Interviewer: What surface does the binder cover on this target, a TFIIS-type domain-containing protein from Pseudomonadota?

Designer: Mainly the exposed, largely hydrophobic face of one helix, along with part of a neighboring strand and loop. Every structure and binding effect we discuss is a computed prediction, not a measurement.

Interviewer: The target sequence is: MKQTLSYWLDSVNVIRRVDEDWDRSMDSENWTDRAASQSIIGKPLFDFICDDVTRMYIATMLESVRVLPRTLFRPYRCDTPDFKRFMMMTVTPEDDGLVRVSHELLRTEPMAKKTSFKTVSPTEQSASAAFQSRMAILGTHFIRCSLCNRIRKVGQNDWQEADSVAVTSEAIRVVYGLCPRCMQ

The starting design, a 67-residue helical minibinder, is: SREERFERALLRVAAAFRRWQRDGGSSRASARELREAWREVFRIGAVRLRRYGLDVDEVRAFLRELR

The predicted pose of the binder on its target:
Amino acid sequence: MKQTLSYWLDSVNVIRRVDEDWDRSMDSENWTDRAASQSIIGKPLFDFICDDVTRMYIATMLESVRVLPRTLFRPYRCDTPDFKRFMMMTVTPEDDGLVRVSHELLRTEPMAKKTSFKTVSPTEQSASAAFQSRMAILGTHFIRCSLCNRIRKVGQNDWQEADSVAVTSEAIRVVYGLCPRCMQ
Amino acid sequence: SREERFERALLRVAAAFRRWQRDGGSSRASARELREAWREVFRIGAVRLRRYGLDVDEVRAFLRELR
């Protein structure tokens, strides 16, 4: 079953409108994000994006369609631990000065192994011991591509599907980047 | 590339830090190696540390105490 979710942004990227059936779509298992329309309309899109790499990429797409009006298409992955989820993002400038962003689930494939991630990041109130623990494991984590979800080890160049990694049953510790394929 | 050099420098820090810990945190030789490994990371570009879950100010505070 294919589903599409859309939202509309004003010139400063505030969400002004969502699909008429947004709340029903959010209750389905097709989407991993859970946000009622009442809680997001009137708020900046970027309040809902935690990753700086993703934020920068989306900002560039939005600026691009405003400067040179055309529809942009970007395939990406929005996986769950059990499923690879192949997505299409569409960014379309509209006549009323809004930009429509649409997300469509194209297909799913089962993961070979249940795959979960844990983001490695500084904490606001890190104790000295917590800092030293992060230093001790530096280089044992992966870089995860924000768009295609492939990963590589720090210091290595081989990008691979996350469910093929030999580490099993534990969350894969990651930081975010963009792989050469997704940087075009 | 600069990114590859940075990641190699980070891996040297990780290895030097583990040696310093193994020495009980009191060896001047391993503390010197750890400081030198960090110097290379800062030379390449400490702004990159945030991407790897490290805060520059925490690193500087640690190095100040390292003696």

How do they meet?

Designer: The binder's L10, V13, A14, F17, W38, L54, V59 and F62 gather around the target helix, chiefly at F131, M135 and L138. Binder E58 forms a salt bridge with target R134, while binder E3 and E7 pair with target R152. Each round alters the incumbent, the best design so far.

Interviewer: The opening round combines A14I in the binder's first helix with V59A in its fourth. What happens?

Designer: The pair ranks better and becomes the incumbent. Binder position 14 still meets target L138, now with a larger branched side chain, and the smaller A59 still meets target F131. The pose shifts: binder W38 reaches target F131, Y52 reaches L138, and R51 makes a backbone hydrogen bond with L178. The binder loses E3's salt bridge and the contacts of L11 and V13. Redistributing bulk may seat it better, but neither substitution can be credited alone.

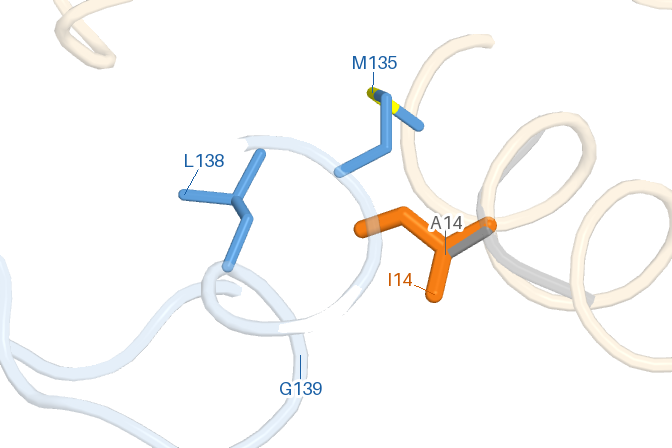
A14I near target M135, L138 and G139, with the old binder laid onto the new pose, the old side chain gray, the new one orange and target residues blue. Dashes in these pictures mark polar contacts in a single prediction; the text goes by what most predictions agree on, which may be fewer bonds.

Interviewer: What about R18S with W20L, both in the first helix?

Designer: Together they rank worse and are dropped. Binder R18 only grazes target G139 and T140, while binder W20 rests against target Q132. Neither replacement keeps a stable contact, and binder F17 loses target A136. The smaller side chains probably leave this edge less covered, though their effects cannot be separated.

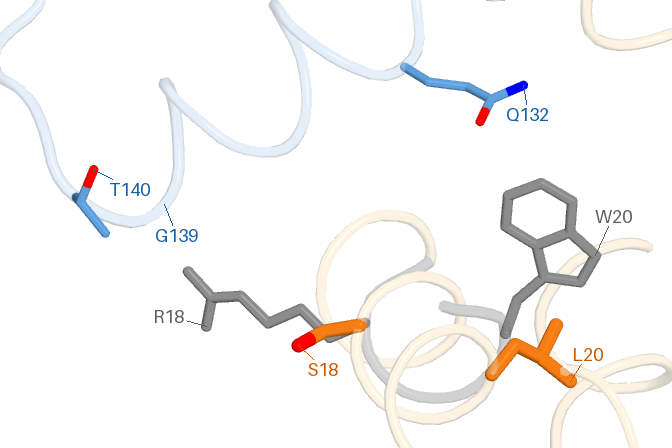
R18S and W20L, with target Q132, G139 and T140.

Interviewer: How does F62L fare in the fourth helix?

Designer: It is predicted to be severely damaging, so F62 stays. The binder's phenylalanine lies against target F131 and Q132; with leucine, the complex cannot be modelled reliably. That leaves no new contacts to inspect, but it suggests that this spot needs a broad aromatic ring and that being hydrophobic is not enough.

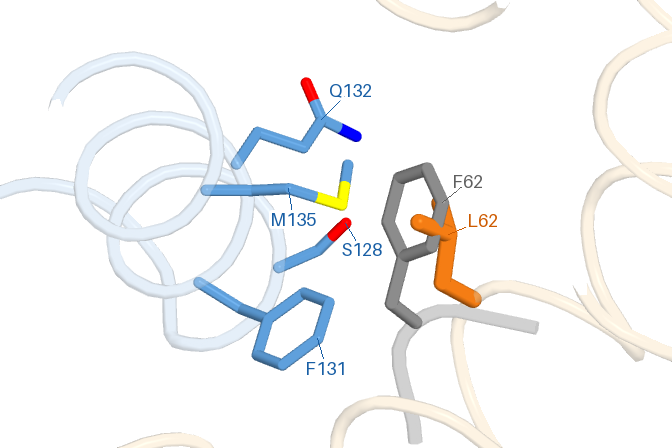
F62L, with target S128, F131, Q132 and M135.

Interviewer: And R51Y, in the third helix?

Designer: That is superior by the score, and it carries forward. The binder's arginine touches target M183 and hydrogen-bonds to L178, backbone to backbone. Tyrosine keeps both and adds packing against target M56 and L178. A flat ring plausibly suits these methionine and leucine side chains better than a flexible, charged one does. Elsewhere, binder A61 gains target A127, and binder F17 loses A136.

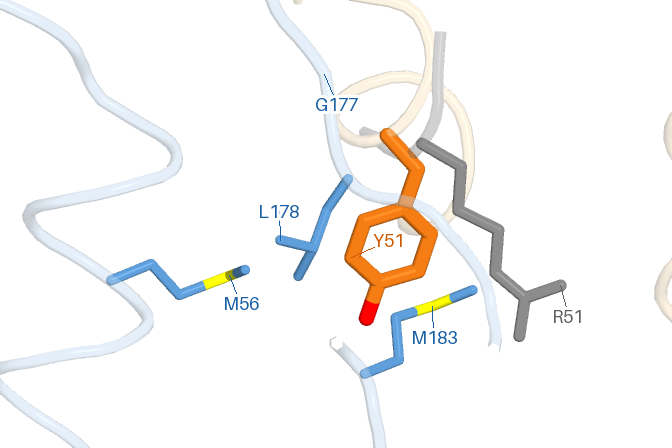
R51Y, with target M56, G177, L178 and M183.

Interviewer: What does Y51D do at the same position?

Designer: It ranks far worse, and tyrosine remains. The prediction no longer settles on a trustworthy arrangement. Aspartate is probably too short to cover target M56, L178 and M183, and it would hold a charge close to nonpolar groups. The earlier arginine is charged too, but has a long hydrocarbon stem to offer them.

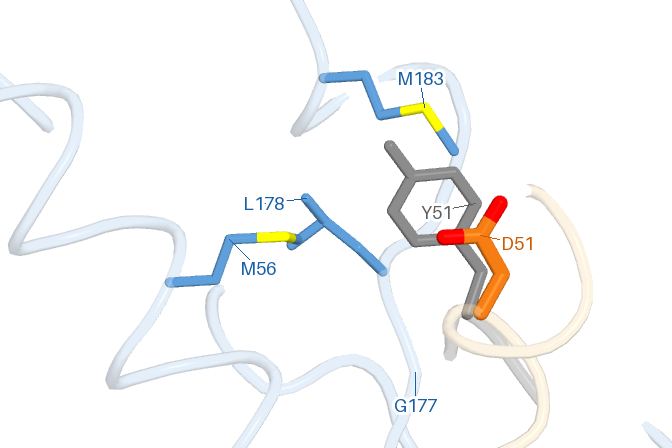
Y51D, with target M56, G177, L178 and M183.

Interviewer: Near the binder's N-terminus, what comes of E3S?

Designer: It is inferior by the score and is not kept. The glutamate only brushes target P180 and M183, serine has no lasting contact, and binder F17 regains target A136. Such marginal changes do not explain the decline well.

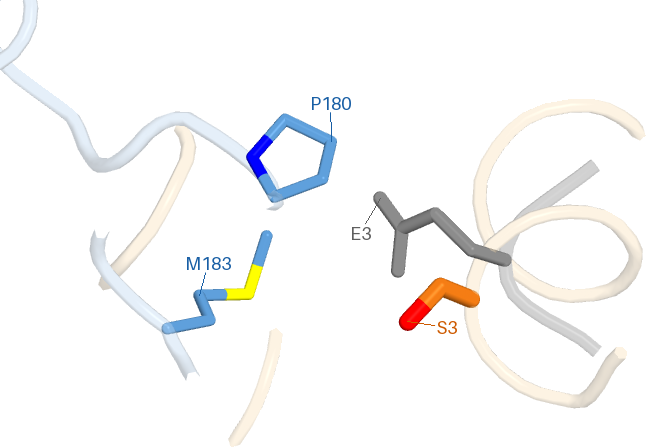
E3S, with target P180 and M183.

Interviewer: How about W38F, in the second helix?

Designer: It is expected to enhance affinity and joins the incumbent. Both rings contact target F131, so the contacts alone give no reason. Perhaps the smaller ring fits more comfortably between the binder's helices and the target.

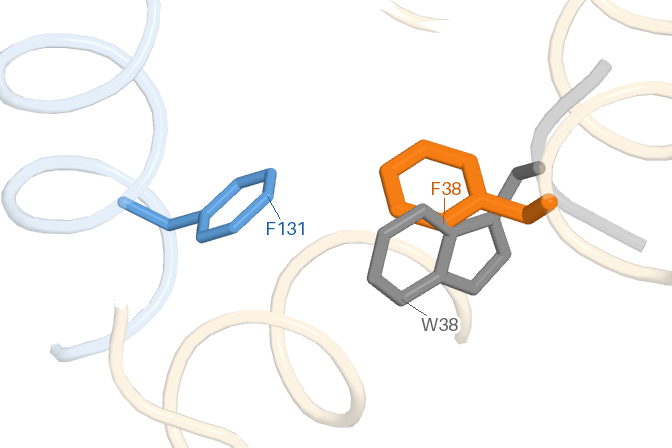
W38F, with target F131.

Interviewer: Back in the third helix, what is the verdict on R50Q?

Designer: It ranks about the same, so R50 stays. The binder's arginine skims target V53, M56, Y176 and G177, whereas glutamine settles against M56. The positive charge appears to be dispensable here.

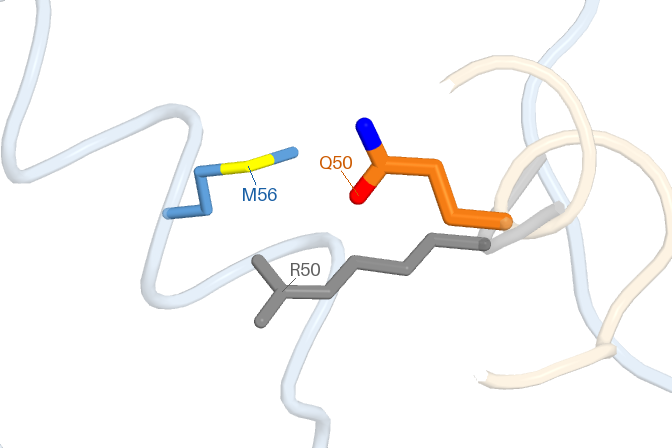
R50Q, with target M56.

Interviewer: What about L54W, in the loop between the third and fourth helices?

Designer: It is predicted to be very damaging and is discarded. Tryptophan touches the same target residues as leucine: F131, R134, M135 and L138. Binder F38 gains target M135, but binder Y51 loses its packing against target L178. My inference is that leucine already fills this space, and the larger ring disturbs the fit nearby.

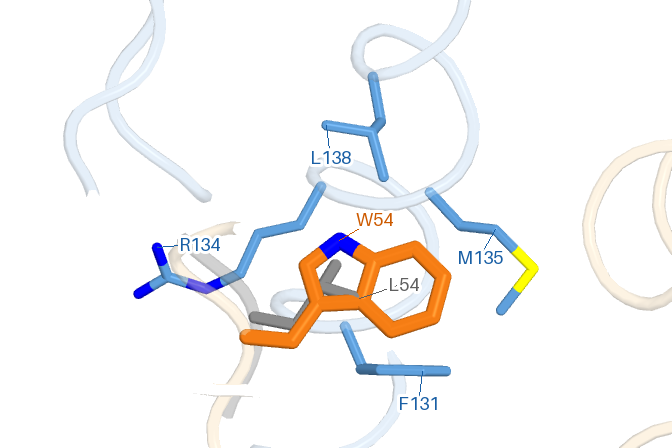
L54W, with target F131, R134, M135 and L138.

Interviewer: And V13I, in the first helix?

Designer: It is predicted to be tolerated, with no real gain, and the incumbent stands. The extra carbon turns a glancing touch on target M135 into proper packing, and binder L10 picks up target L138. Added contact does not necessarily improve a design.

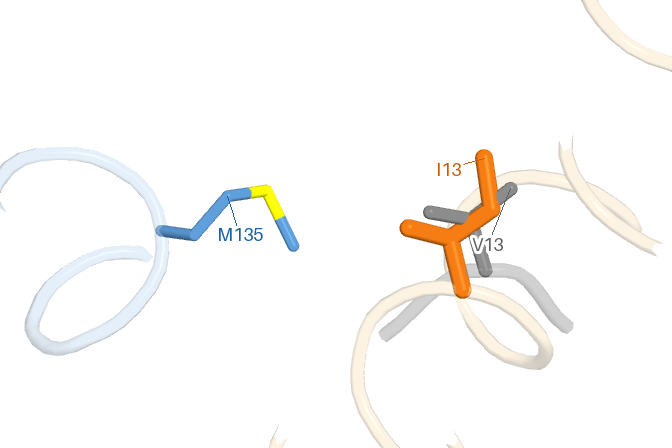
V13I, with target M135.

Interviewer: Position 3 comes up again, as E3P. How does that go?

Designer: The ranking is essentially unchanged, so glutamate stays. Its faint contact with target M183 disappears. Since proline also gives up the charge and the contact, those losses alone cannot account for serine's result. Proline is often accommodated in a helix's first turn, which may help here.

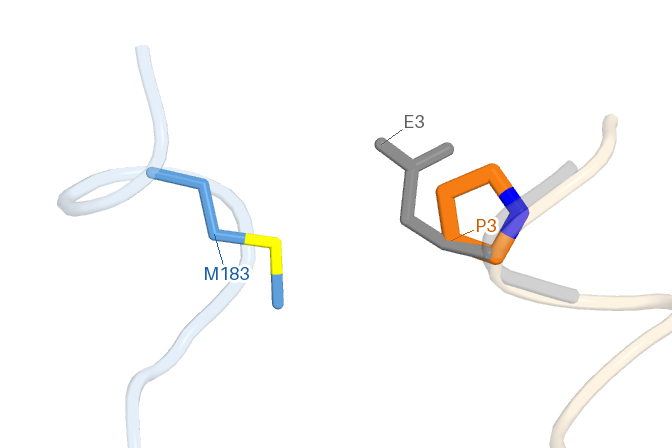
E3P, with target M183.

Interviewer: What follows from E58D, in the fourth helix?

Designer: It is expected to reduce affinity and is set aside. The binder's glutamate lies along target A127, A130, F131 and R134, forming a salt bridge with the arginine. Aspartate retains only A127 and F131. The shorter reach may matter, as may aspartate's poor fit in helices.

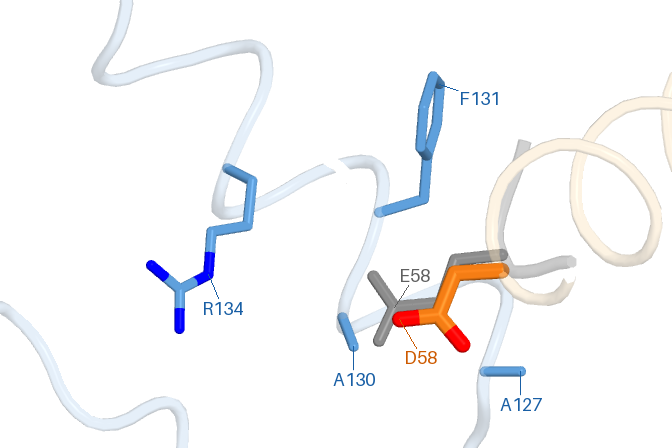
E58D, with target A127, A130, F131 and R134.

Interviewer: How does R18L do in the first helix?

Designer: It ranks better and is adopted. Where the binder's arginine hardly reaches target G139, leucine sits against G139 and T140. Glycine leaves the target backbone exposed, and a medium-sized nonpolar side chain may cover it well. The gain comes despite binder Y52 losing target L138 and binder E58 losing A130.

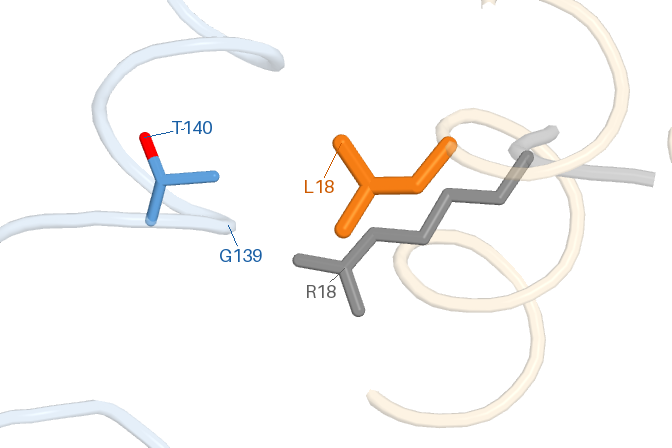
R18L, with target G139 and T140.

Interviewer: And A61R, in the fourth helix?

Designer: It is predicted to be advantageous and enters the incumbent. Yet the binder's alanine touches target A127, and arginine has no consistent partner on the target. Farther off, binder S1 gains a hydrogen bond to target Q184, and binder E3 comes against P180 and M183. Binder E7, L11 and I14 lose target V154, G155 and M135, respectively. The benefit may be indirect, and these contacts do not establish its cause.

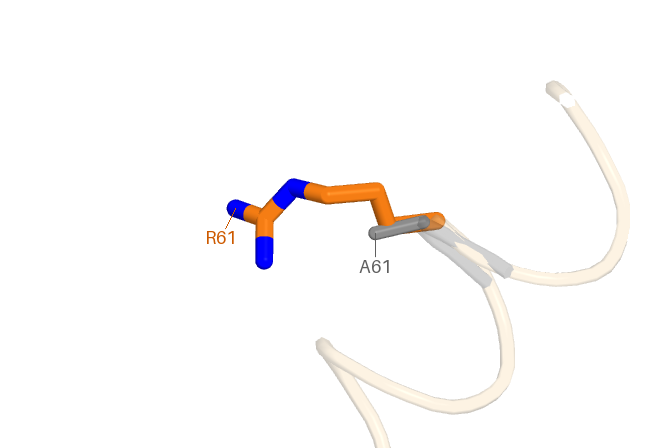
A61R, with the old binder laid onto the new pose and no target residue near enough to draw.

Interviewer: What does E58T do in that same helix?

Designer: It is neutral by the score, and E58 is retained. In this incumbent, the glutamate contacts target A127 and F131 but no longer bridges to R134, and threonine meets the same residues. So the charge is not required here, although the changed background prevents a clean comparison with aspartate.

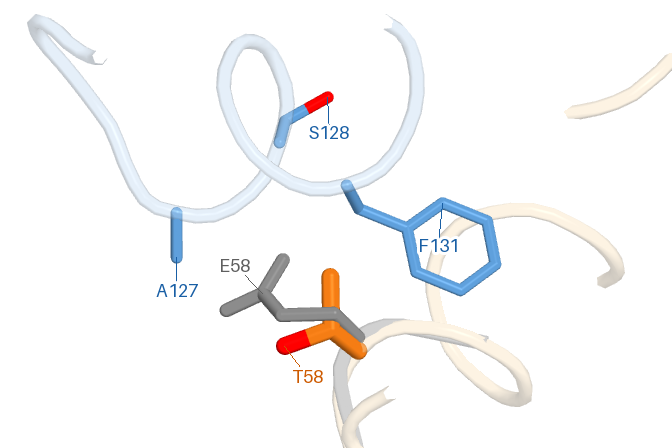
E58T, with target A127, S128 and F131.

Interviewer: Which design comes out best overall?

Designer: The one carrying A14I, R18L, W38F, R51Y, V59A and A61R. It ranks far better than the start, and its interface is predicted with confidence.

Its sequence is: SREERFERALLRVIAAFLRWQRDGGSSRASARELREAFREVFRIGAVRLRYYGLDVDEARRFLRELR

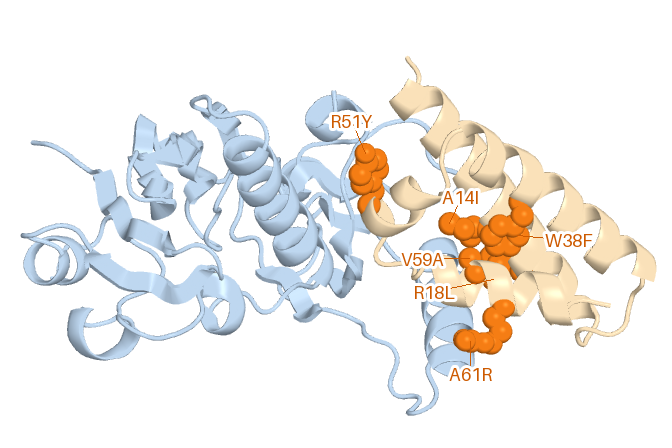
The final complex, with the target pale blue, the binder pale orange and the side chains that differ from the start shown as orange spheres.

Interviewer: So what does this target want from a binder?

Designer: The predictions favor closely fitted nonpolar cover for the target helix from F131 to G139. On the binder, that means phenylalanine at 62 against target F131 and Q132, and leucine at 54 among target F131, R134, M135 and L138. Phenylalanine is preferred to tryptophan at 38, and leucine to arginine at 18. Binder I14 and A59 are favored as a pair, while F17 spans target Q132, M135 and A136 but is never varied.

They also favor tyrosine at binder position 51, covering target M56, L178 and M183. Polar contacts complete the modelled interface: the backbones of binder Y52 and G53 hydrogen-bond to target R134, and binder E7 pairs with target R152. Arginine is favored at binder position 61 without a clear reason, and positions 13 and 50 allow some latitude.

Above all, the predictions argue against leucine at binder position 62, tryptophan at 54 and aspartate at 51. They also disfavor aspartate at 58, serine at 3, and the combination of serine at 18 with leucine at 20.